A helical surface crowded with glutamates and arginines poses an awkward problem for a binder. Charged groups are costly to strip of water unless they find partners, and the nonpolar surface is split between hydrophobic residues and the stems of long polar side chains. The surface here belongs to a KfrA N-terminal DNA-binding domain-containing protein from Hymenobacter, and the binder is a nanobody. Every structure and effect described comes from a computer model rather than an experiment.

Target sequence: MEQNTNEPTEFQQILQRLGTGNTVVRDTIALLAERGLKVSRSAMYQALDGRSNRRELIEAFLETAEAEFERRRQVRERAARLINNA

Starting nanobody: QVQLVESGGGVVQAGGSLRLSCAASGSIDGILAMAWYRQAPGNVRRLVAAIYTIIGVINYEDSVRGRFTISRDNAENTVSLQMNSLKPEDTAIYYCNVRRLSGPRLRIASSWGQGTQVTVSS

Predicted starting complex, target first:
């Protein structure tokens, strides 16, 4: 939601919106591995914290986060259709 | 199965402006993001700007921030890149990119345009 005046990074805010227990960092690492790049969890957090300039990690993270929010939406919509017997 | 139609490339003098446009059609359900990438001779293709509309993020390469503006028209499934204050180092082939969830496992899939040449002369 709302960013305060002393803000975490844009990417840290996305993690906050995903909630605790989300698997997005793990899924990002899996996506990068499918693309031929092996990345540790530590390297991911360095990038998300702005401590490294590895653009491919940020791009994959944003893709994975966007997909997760959309997946949650589609699951809710599907459940609603089943309830409505439509 | 997404078709991308790019337009707007060309030759312009340094300091000038160009507007690129990319229209997506076909299997456009589940579009997550629309983006522009560029590739200069001898370099890898790199992100210029992307819109991630669900999470509310616009991401720009540092060298274009403040000069380029990406925008999306959801009704037309069109993404545009307004390029102002162009520099010779902006010379590249610019590619439209669409990411979407595809297939029964909802995997991320990419579609790419053919590319449009932008040449900035001094």
């Amino acid at each position: 939601m709302e960013q305060n005046t002393n803000e975490p990074t844009e990417f840290q805010q996305i993690l906050q919106r995903l909630g605790t227990g989300n698997t997005v960092v793990r899924d990002t690492i899996a996506l990068l591995a499918e693309r031929g790049l092996k990345v540790s969890r530590s390297a991911m957090y360095q990038a998300l914290d702005g401590r490294s300039n590895r653009r491919e990690l940020i791009e994959a993270f944003l893709e994975t986060a966007e997909a997760e929010f959309e997946r949650r939406r589609q699951v809710r919509e599907r459940a609603a259709r089943l309830i409505n017997n439509a | 199965q997404v078709q991308l139609v790019e337009s707007g490339g060309g030759v312009v003098q340094a300091g000038g402006s160009l507007r690129l446009s990319c229209a997506a059609s076909g299997s456009i359900d589940g579009i997550l993001a629309m983006a522009w990438y560029r590739q200069a001779p001898g370099n890898v293709r790199r992100l210029v700007a992307a819109i991630y509309t669900i999470i509310g993020v616009i991401n720009y390469e540092d060298s274009v921030r403040g000069r380029f503006t990406i925008s999306r028209d959801n009704a037309e499934n069109t993404v545009s890149l307004q390029m102002n204050s162009l520099k010779p180092e902006d010379t590249a082939i610019y590619y439209c990119n669409v990411r979407r969830l595809s297939g029964p496992r909802l995997r991320i899939a990419s579609s790419w345009g053919q590319g449009t040449q932008v040449t900035v002369s001094s």

Numbering runs sequentially along each chain and follows no antibody scheme. At the outset, the nanobody's CDR2 lies against target residues L62, E66 and F69, CDR1 meets E66, A67 and E70, and CDR3 covers E63 through R71. Substitutions are always in the nanobody, and each candidate is built on and compared with the reference, the best design so far.

The first candidate carries I55L in CDR2, where isoleucine packs against target E66 and F69 and makes backbone hydrogen bonds to R17 and E66. Predicted affinity is higher, and this becomes the reference. Leucine gives up the R17 bond but reaches target I14. That nonpolar contact may help in this setting, although a new hydrogen bond between nanobody D62 and target N53 clouds the attribution.

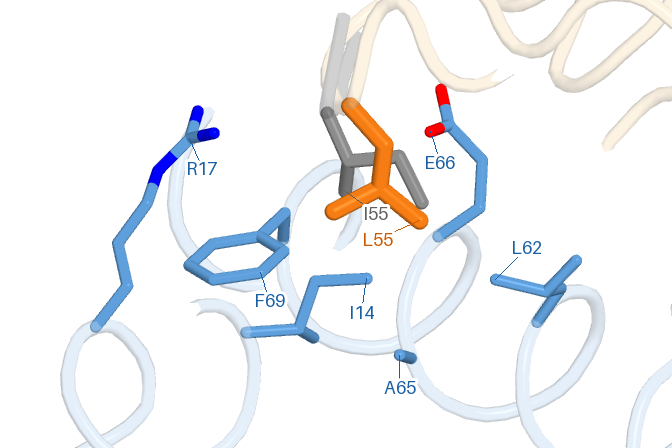
I55L beside target I14, R17, E66 and F69, with the old side chain gray, the new one orange and target residues blue. Only one of the repeated predictions is pictured each time, with dashes for its possible hydrogen bonds; the text follows the consensus of the predictions, so the two can differ.

In CDR3, L101F and I108M come together. L101 rests on target E70 and R71, and I108 on E63 and A67. The pair underperforms badly in silico, and the model cannot place the nanobody reliably. These side chains may fit the helix poorly, but neither can be blamed individually.

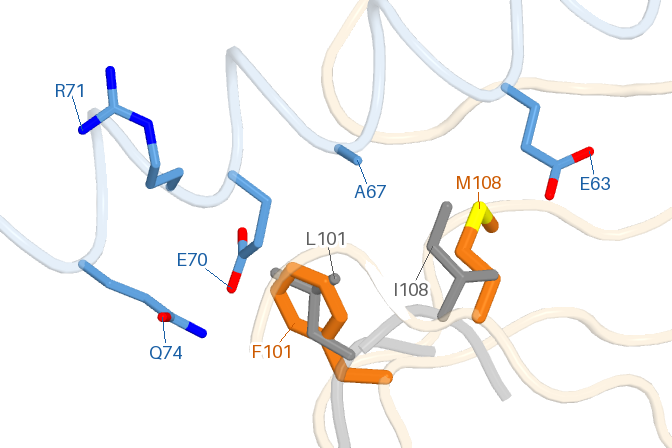
L101F and I108M with target E63, A67, E70 and R71.

L32M changes a CDR1 leucine that lies across target E66, A67 and E70. This candidate outperforms the reference in silico and replaces it. Methionine keeps all three contacts and adds E63, while the nanobody's D62 bond to target N53 disappears. A flexible, unbranched chain may settle more easily here, though so small a contact change is an uncertain explanation.

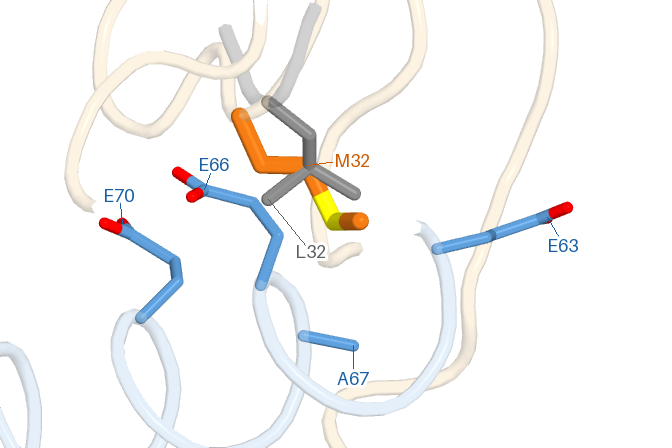
L32M with target E63, E66, A67 and E70.

I54V removes one carbon from a CDR2 residue that touches target E66, F69, E70 and R73 and hydrogen-bonds to E66 through its backbone. Predicted affinity is much lower. Valine retains the bond but no longer reaches E70 or R73, and nanobody M32 loses target E63. The position seems to need enough length to cover the neighboring helical turn.

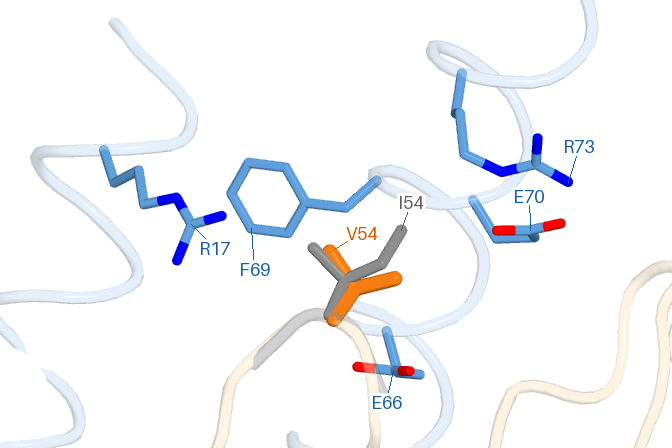
I54V with target E66, F69, E70 and R73.

L55Q puts an amide in place of the leucine that contacts target I14, E66 and F69. The result is far lower predicted affinity, with no dependable binding geometry. Between I14 and F69, glutamine would probably shed water without finding hydrogen-bond partners in return.

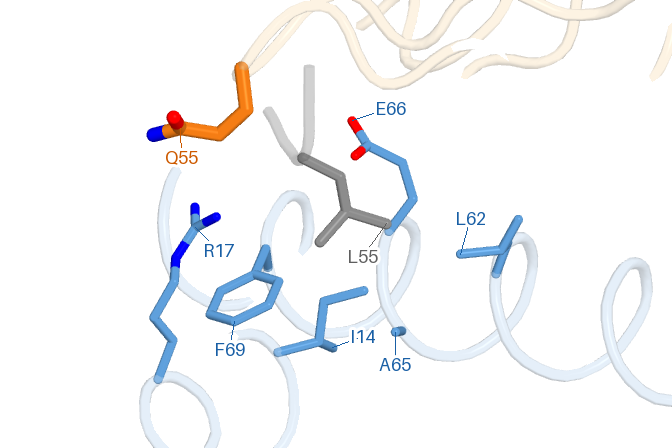
L55Q overlaid on the reference pose, near target I14, E66 and F69.

L55F exchanges the same leucine, with its I14, E66 and F69 contacts, for an aromatic ring. In silico it underperforms by a wide margin. Phenylalanine touches target I14, R17 and F69 and keeps the backbone bond to E66, but stops packing against that glutamate. Nanobody I54 and N59 also lose target E70 and L62, even as CDR3 gains contacts. The ring is plausibly too bulky to let CDR2 sit properly.

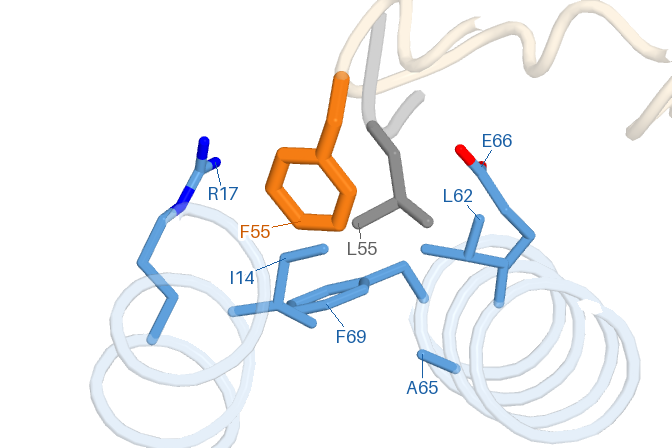
L55F with target I14, R17, E66 and F69.

Y52N replaces the CDR2 tyrosine that lies on target L62 and E66. Predicted affinity falls steeply, and no convincing complex emerges. Asparagine is probably too small to replace a ring that covers both a leucine and the stem of a glutamate.

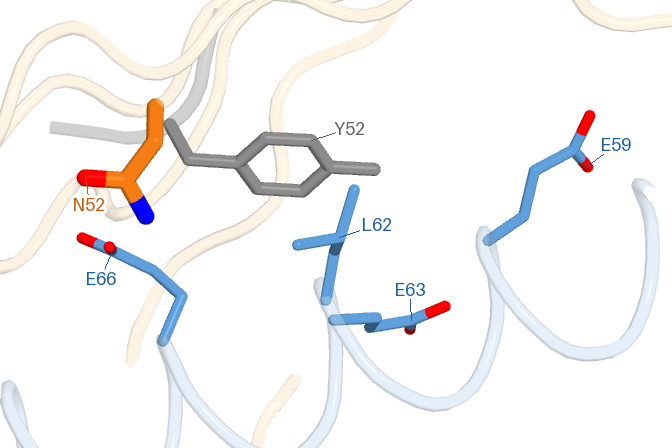
Y52N overlaid on the reference pose, near target L62, E63 and E66.

Another candidate combines Y52N with N59K. Besides the tyrosine's contacts with target L62 and E66, this involves an asparagine that touches L62 and hydrogen-bonds to target R55. It underperforms the reference severely in silico, again without a reliable pose. Lysine evidently does not rescue Y52N, but its own effect cannot be separated out.

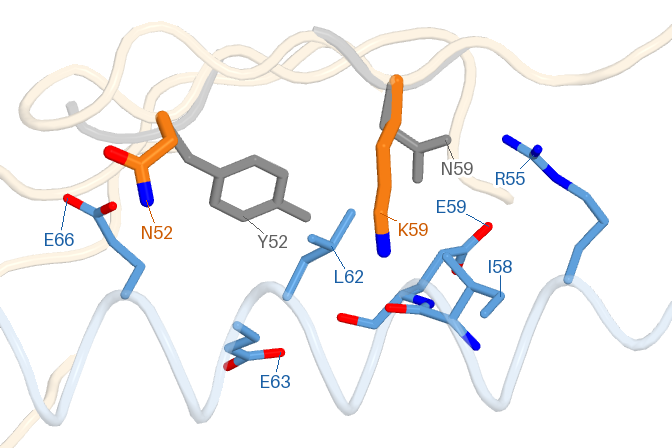
Y52N and N59K overlaid on the reference pose, near target R55, E59, L62 and E66.

G30F adds a ring in CDR1, where glycine only grazes target E70, R73 and Q74. Predicted affinity is lower. Phenylalanine does pack against E70, and CDR3 picks up A67 and Q74, but nanobody M32, N59 and L101 lose target A67, L62 and R71, respectively. The added bulk seems to disturb existing packing more than it extends it.

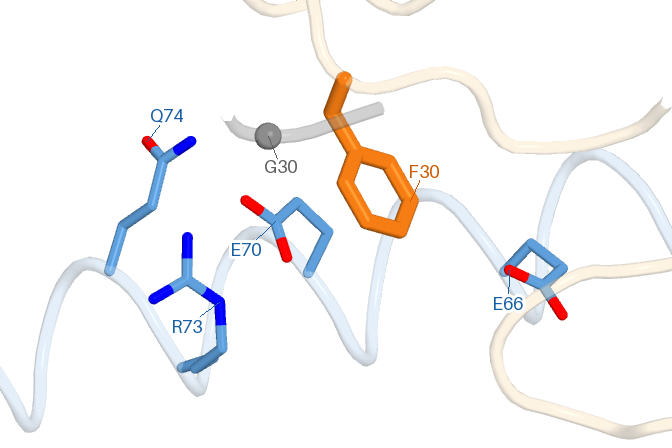
G30F with target E70, R73 and Q74.

Y52K and L55K introduce lysines where tyrosine covers target L62 and E66 and leucine meets I14, E66 and F69. Predicted affinity is far below that of the reference, and the model settles on no clear arrangement. Positive charge might seem suited to nearby glutamates, but together these substitutions presumably sacrifice too much nonpolar packing.

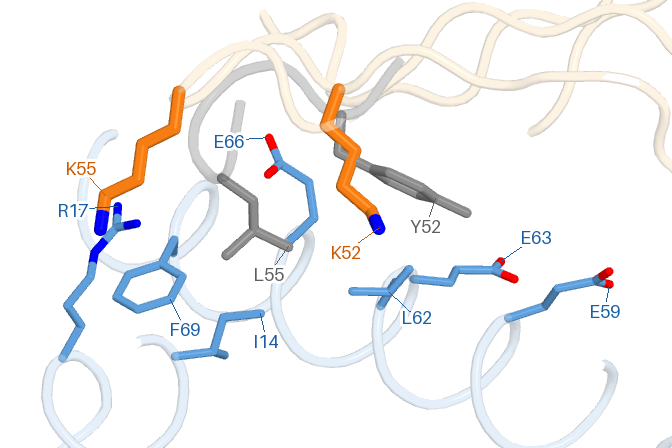
Y52K and L55K overlaid on the reference pose, near target I14, L62, E66 and F69.

L55I restores the original isoleucine, alongside R99S in CDR3. The outgoing leucine touches target I14, E66 and F69, and the arginine packs against E63. The combination outperforms the reference in silico, so both substitutions are carried forward. Isoleucine now contacts L62, A65 and F69, with backbone bonds to R17 and E66, while serine hydrogen-bonds to E63. In the starting model the arginine formed a salt bridge with E63 but also lay close to target R35, so serine may satisfy the glutamate without that repulsion. This candidate alone cannot apportion the credit.

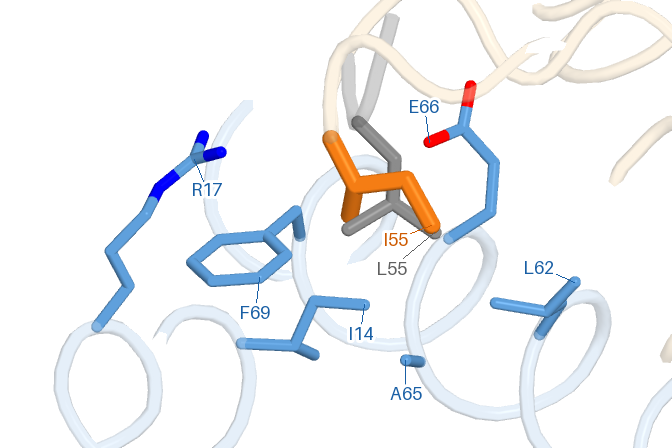
L55I with target R17, L62, A65, E66 and F69.

I54L moves the branch point of a side chain that packs on target E66, F69 and E70, above backbone bonds to R17 and E66. Predicted affinity is essentially unchanged, and the reference keeps isoleucine. Leucine preserves all these interactions. Taken with the valine result, this suggests that reach matters more here than branching.

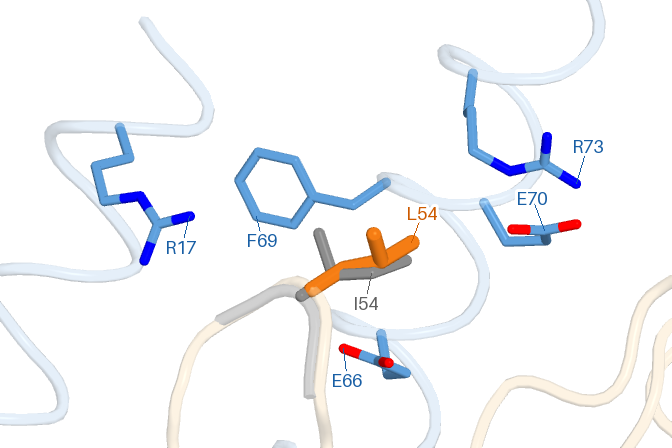
I54L with target R17, E66, F69 and E70.

G103R gives a long, charged side chain to a CDR3 position with no consistent target contact. In silico the candidate performs about as well as the reference and is not adopted. Arginine hydrogen-bonds to target Q74 but comes near R81, and nanobody L106 loses its contact with Q74. The gain and the costs may simply cancel.

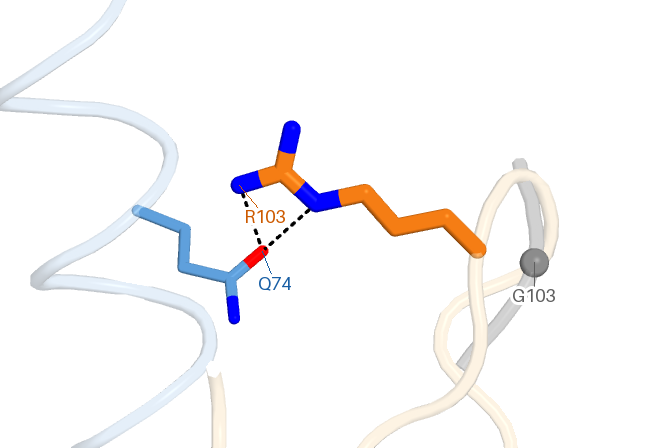
G103R with target Q74.

Y52R and I55K alter the tyrosine lying on target L62, E63 and E66 and the isoleucine lying on L62, A65 and F69. Predicted affinity is sharply lower. Arginine forms salt bridges with target E59 and E66, but lysine finds no stable contact and the nanobody shifts. Nanobody T53 and I54 both lose their backbone bonds to target E66, and I54 also loses R17. The new ion pairs apparently cannot make up for unseating CDR2.

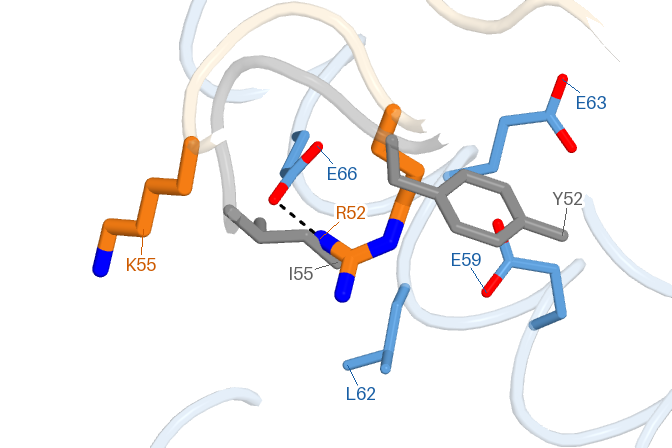
Y52R and I55K near target E59, L62, E63 and E66, with the earlier nanobody overlaid on the new pose.

S99H and I108Y enlarge two CDR3 residues, the serine bonded to target E63 and the isoleucine packed against L31, E63 and A67. This pair underperforms in silico. Histidine hardly reaches E63, while tyrosine takes over the hydrogen bond but lacks the isoleucine's packing. The loop gains backbone bonds to target Q74 and R78 and loses the one to R71. Lost nonpolar contact is a plausible cause, though the two substitutions are confounded.

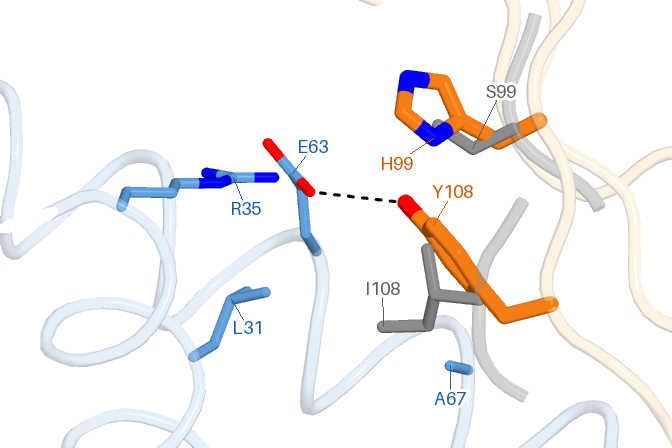
S99H and I108Y with target L31, R35, E63 and A67.

Y52I puts an aliphatic side chain in place of the ring spanning target L62, E63 and E66. Much lower predicted affinity follows, with no trustworthy pose. Since both isoleucine and asparagine fare poorly, the position probably depends on tyrosine's broad, flat shape, and hydrophobicity alone is not enough.

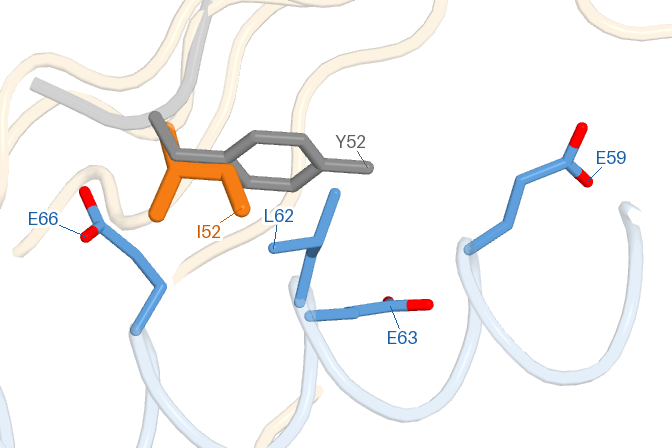
Y52I overlaid on the reference pose, near target L62, E63 and E66.

I55L returns, now in the presence of M32 and S99, with the isoleucine contacting target L62, A65 and F69. Predicted affinity stays about level, and the reference stands. Leucine keeps those contacts and both backbone bonds and adds packing on I14 and E66, while nanobody V57 loses target E10. Its earlier advantage thus appears to depend on context. With the two isomers comparable here, R99S is the likelier source of the gain from L55I and R99S together.

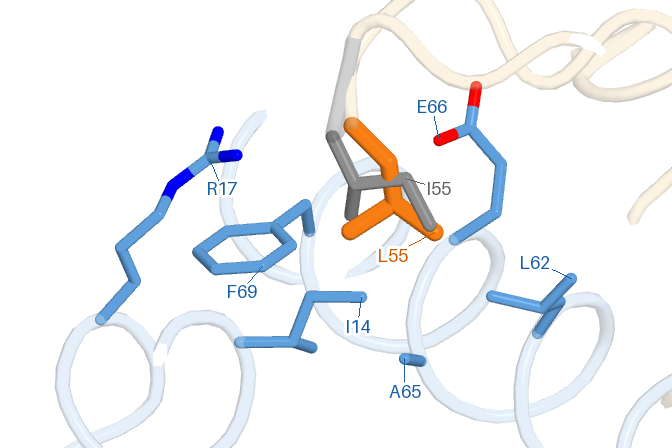
I55L with target I14, L62, A65, E66 and F69.

M32N substitutes a short amide for the methionine lying across target E66, A67 and E70. The candidate neither outperforms nor underperforms appreciably in silico, so methionine stays. Asparagine touches the same three residues, which suggests that this position does not require a hydrophobic side chain.

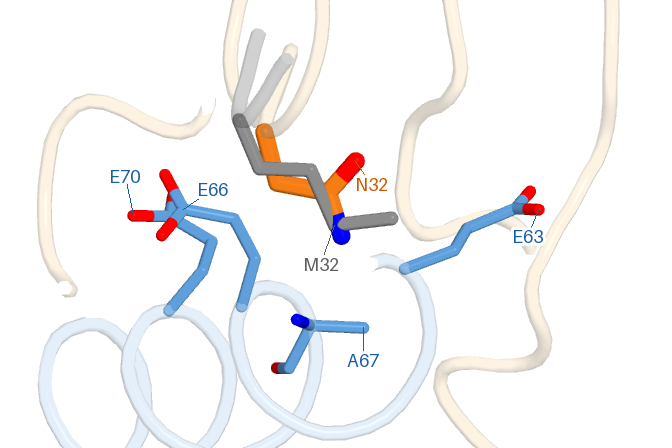
M32N with target E66, A67 and E70.

V57I adds a carbon to a CDR2 valine that touches target E10 and L62. There is little change in predicted affinity, and valine is retained. Both the new isoleucine and nanobody I55 now reach target I14, so the extra contact evidently brings no clear benefit.

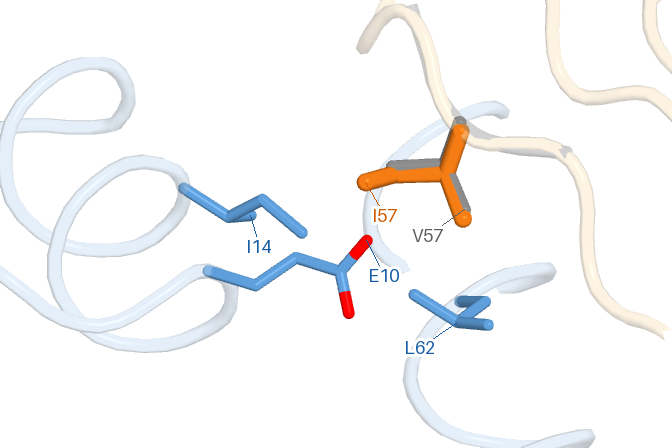
V57I with target E10, I14 and L62.

The best design overall is the reference established by L55I and R99S. Because position 55 has returned to isoleucine, it differs from the start only by L32M and R99S. Its predicted affinity is much higher than the starting nanobody's, although the modelled interface is only moderately certain.

Final nanobody: QVQLVESGGGVVQAGGSLRLSCAASGSIDGIMAMAWYRQAPGNVRRLVAAIYTIIGVINYEDSVRGRFTISRDNAENTVSLQMNSLKPEDTAIYYCNVSRLSGPRLRIASSWGQGTQVTVSS

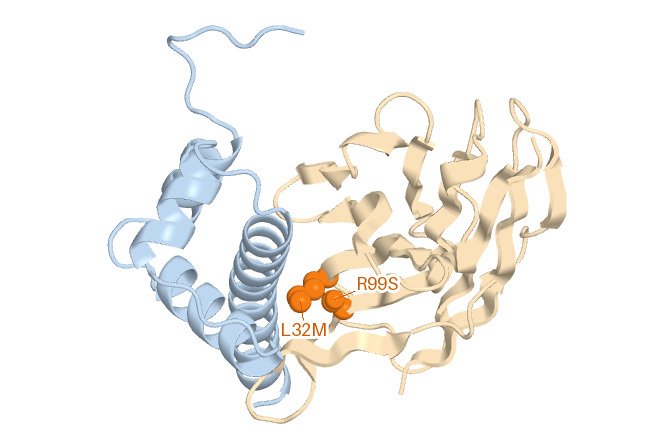
The final complex, with the target pale blue, the nanobody pale orange and the side chains that differ from the start as orange spheres.

The predictions favor a binder that seats CDR2 closely on target L62, E66 and F69, with backbone hydrogen bonds from nanobody positions 53 to 55 to target E66 and R17. They favor tyrosine at nanobody position 52, and isoleucine or leucine at both 54 and 55. Position 32 accepts methionine or asparagine, and 57 valine or isoleucine. In CDR3, they favor a small hydrogen-bonding serine at 99 facing target E63, with aliphatic L101 and I108 retained along the helix, though the evidence for those two comes only from paired substitutions.

The changes to avoid, on these predictions, are removing the ring at 52, shortening 54, placing a polar or aromatic side chain at 55, and adding a bulky ring at 30. Despite the target's many glutamates, trading CDR2's packing residues for lysine or arginine is also disfavored. The modelled site rewards well-fitted nonpolar side chains and intact backbone hydrogen bonds more than added charge.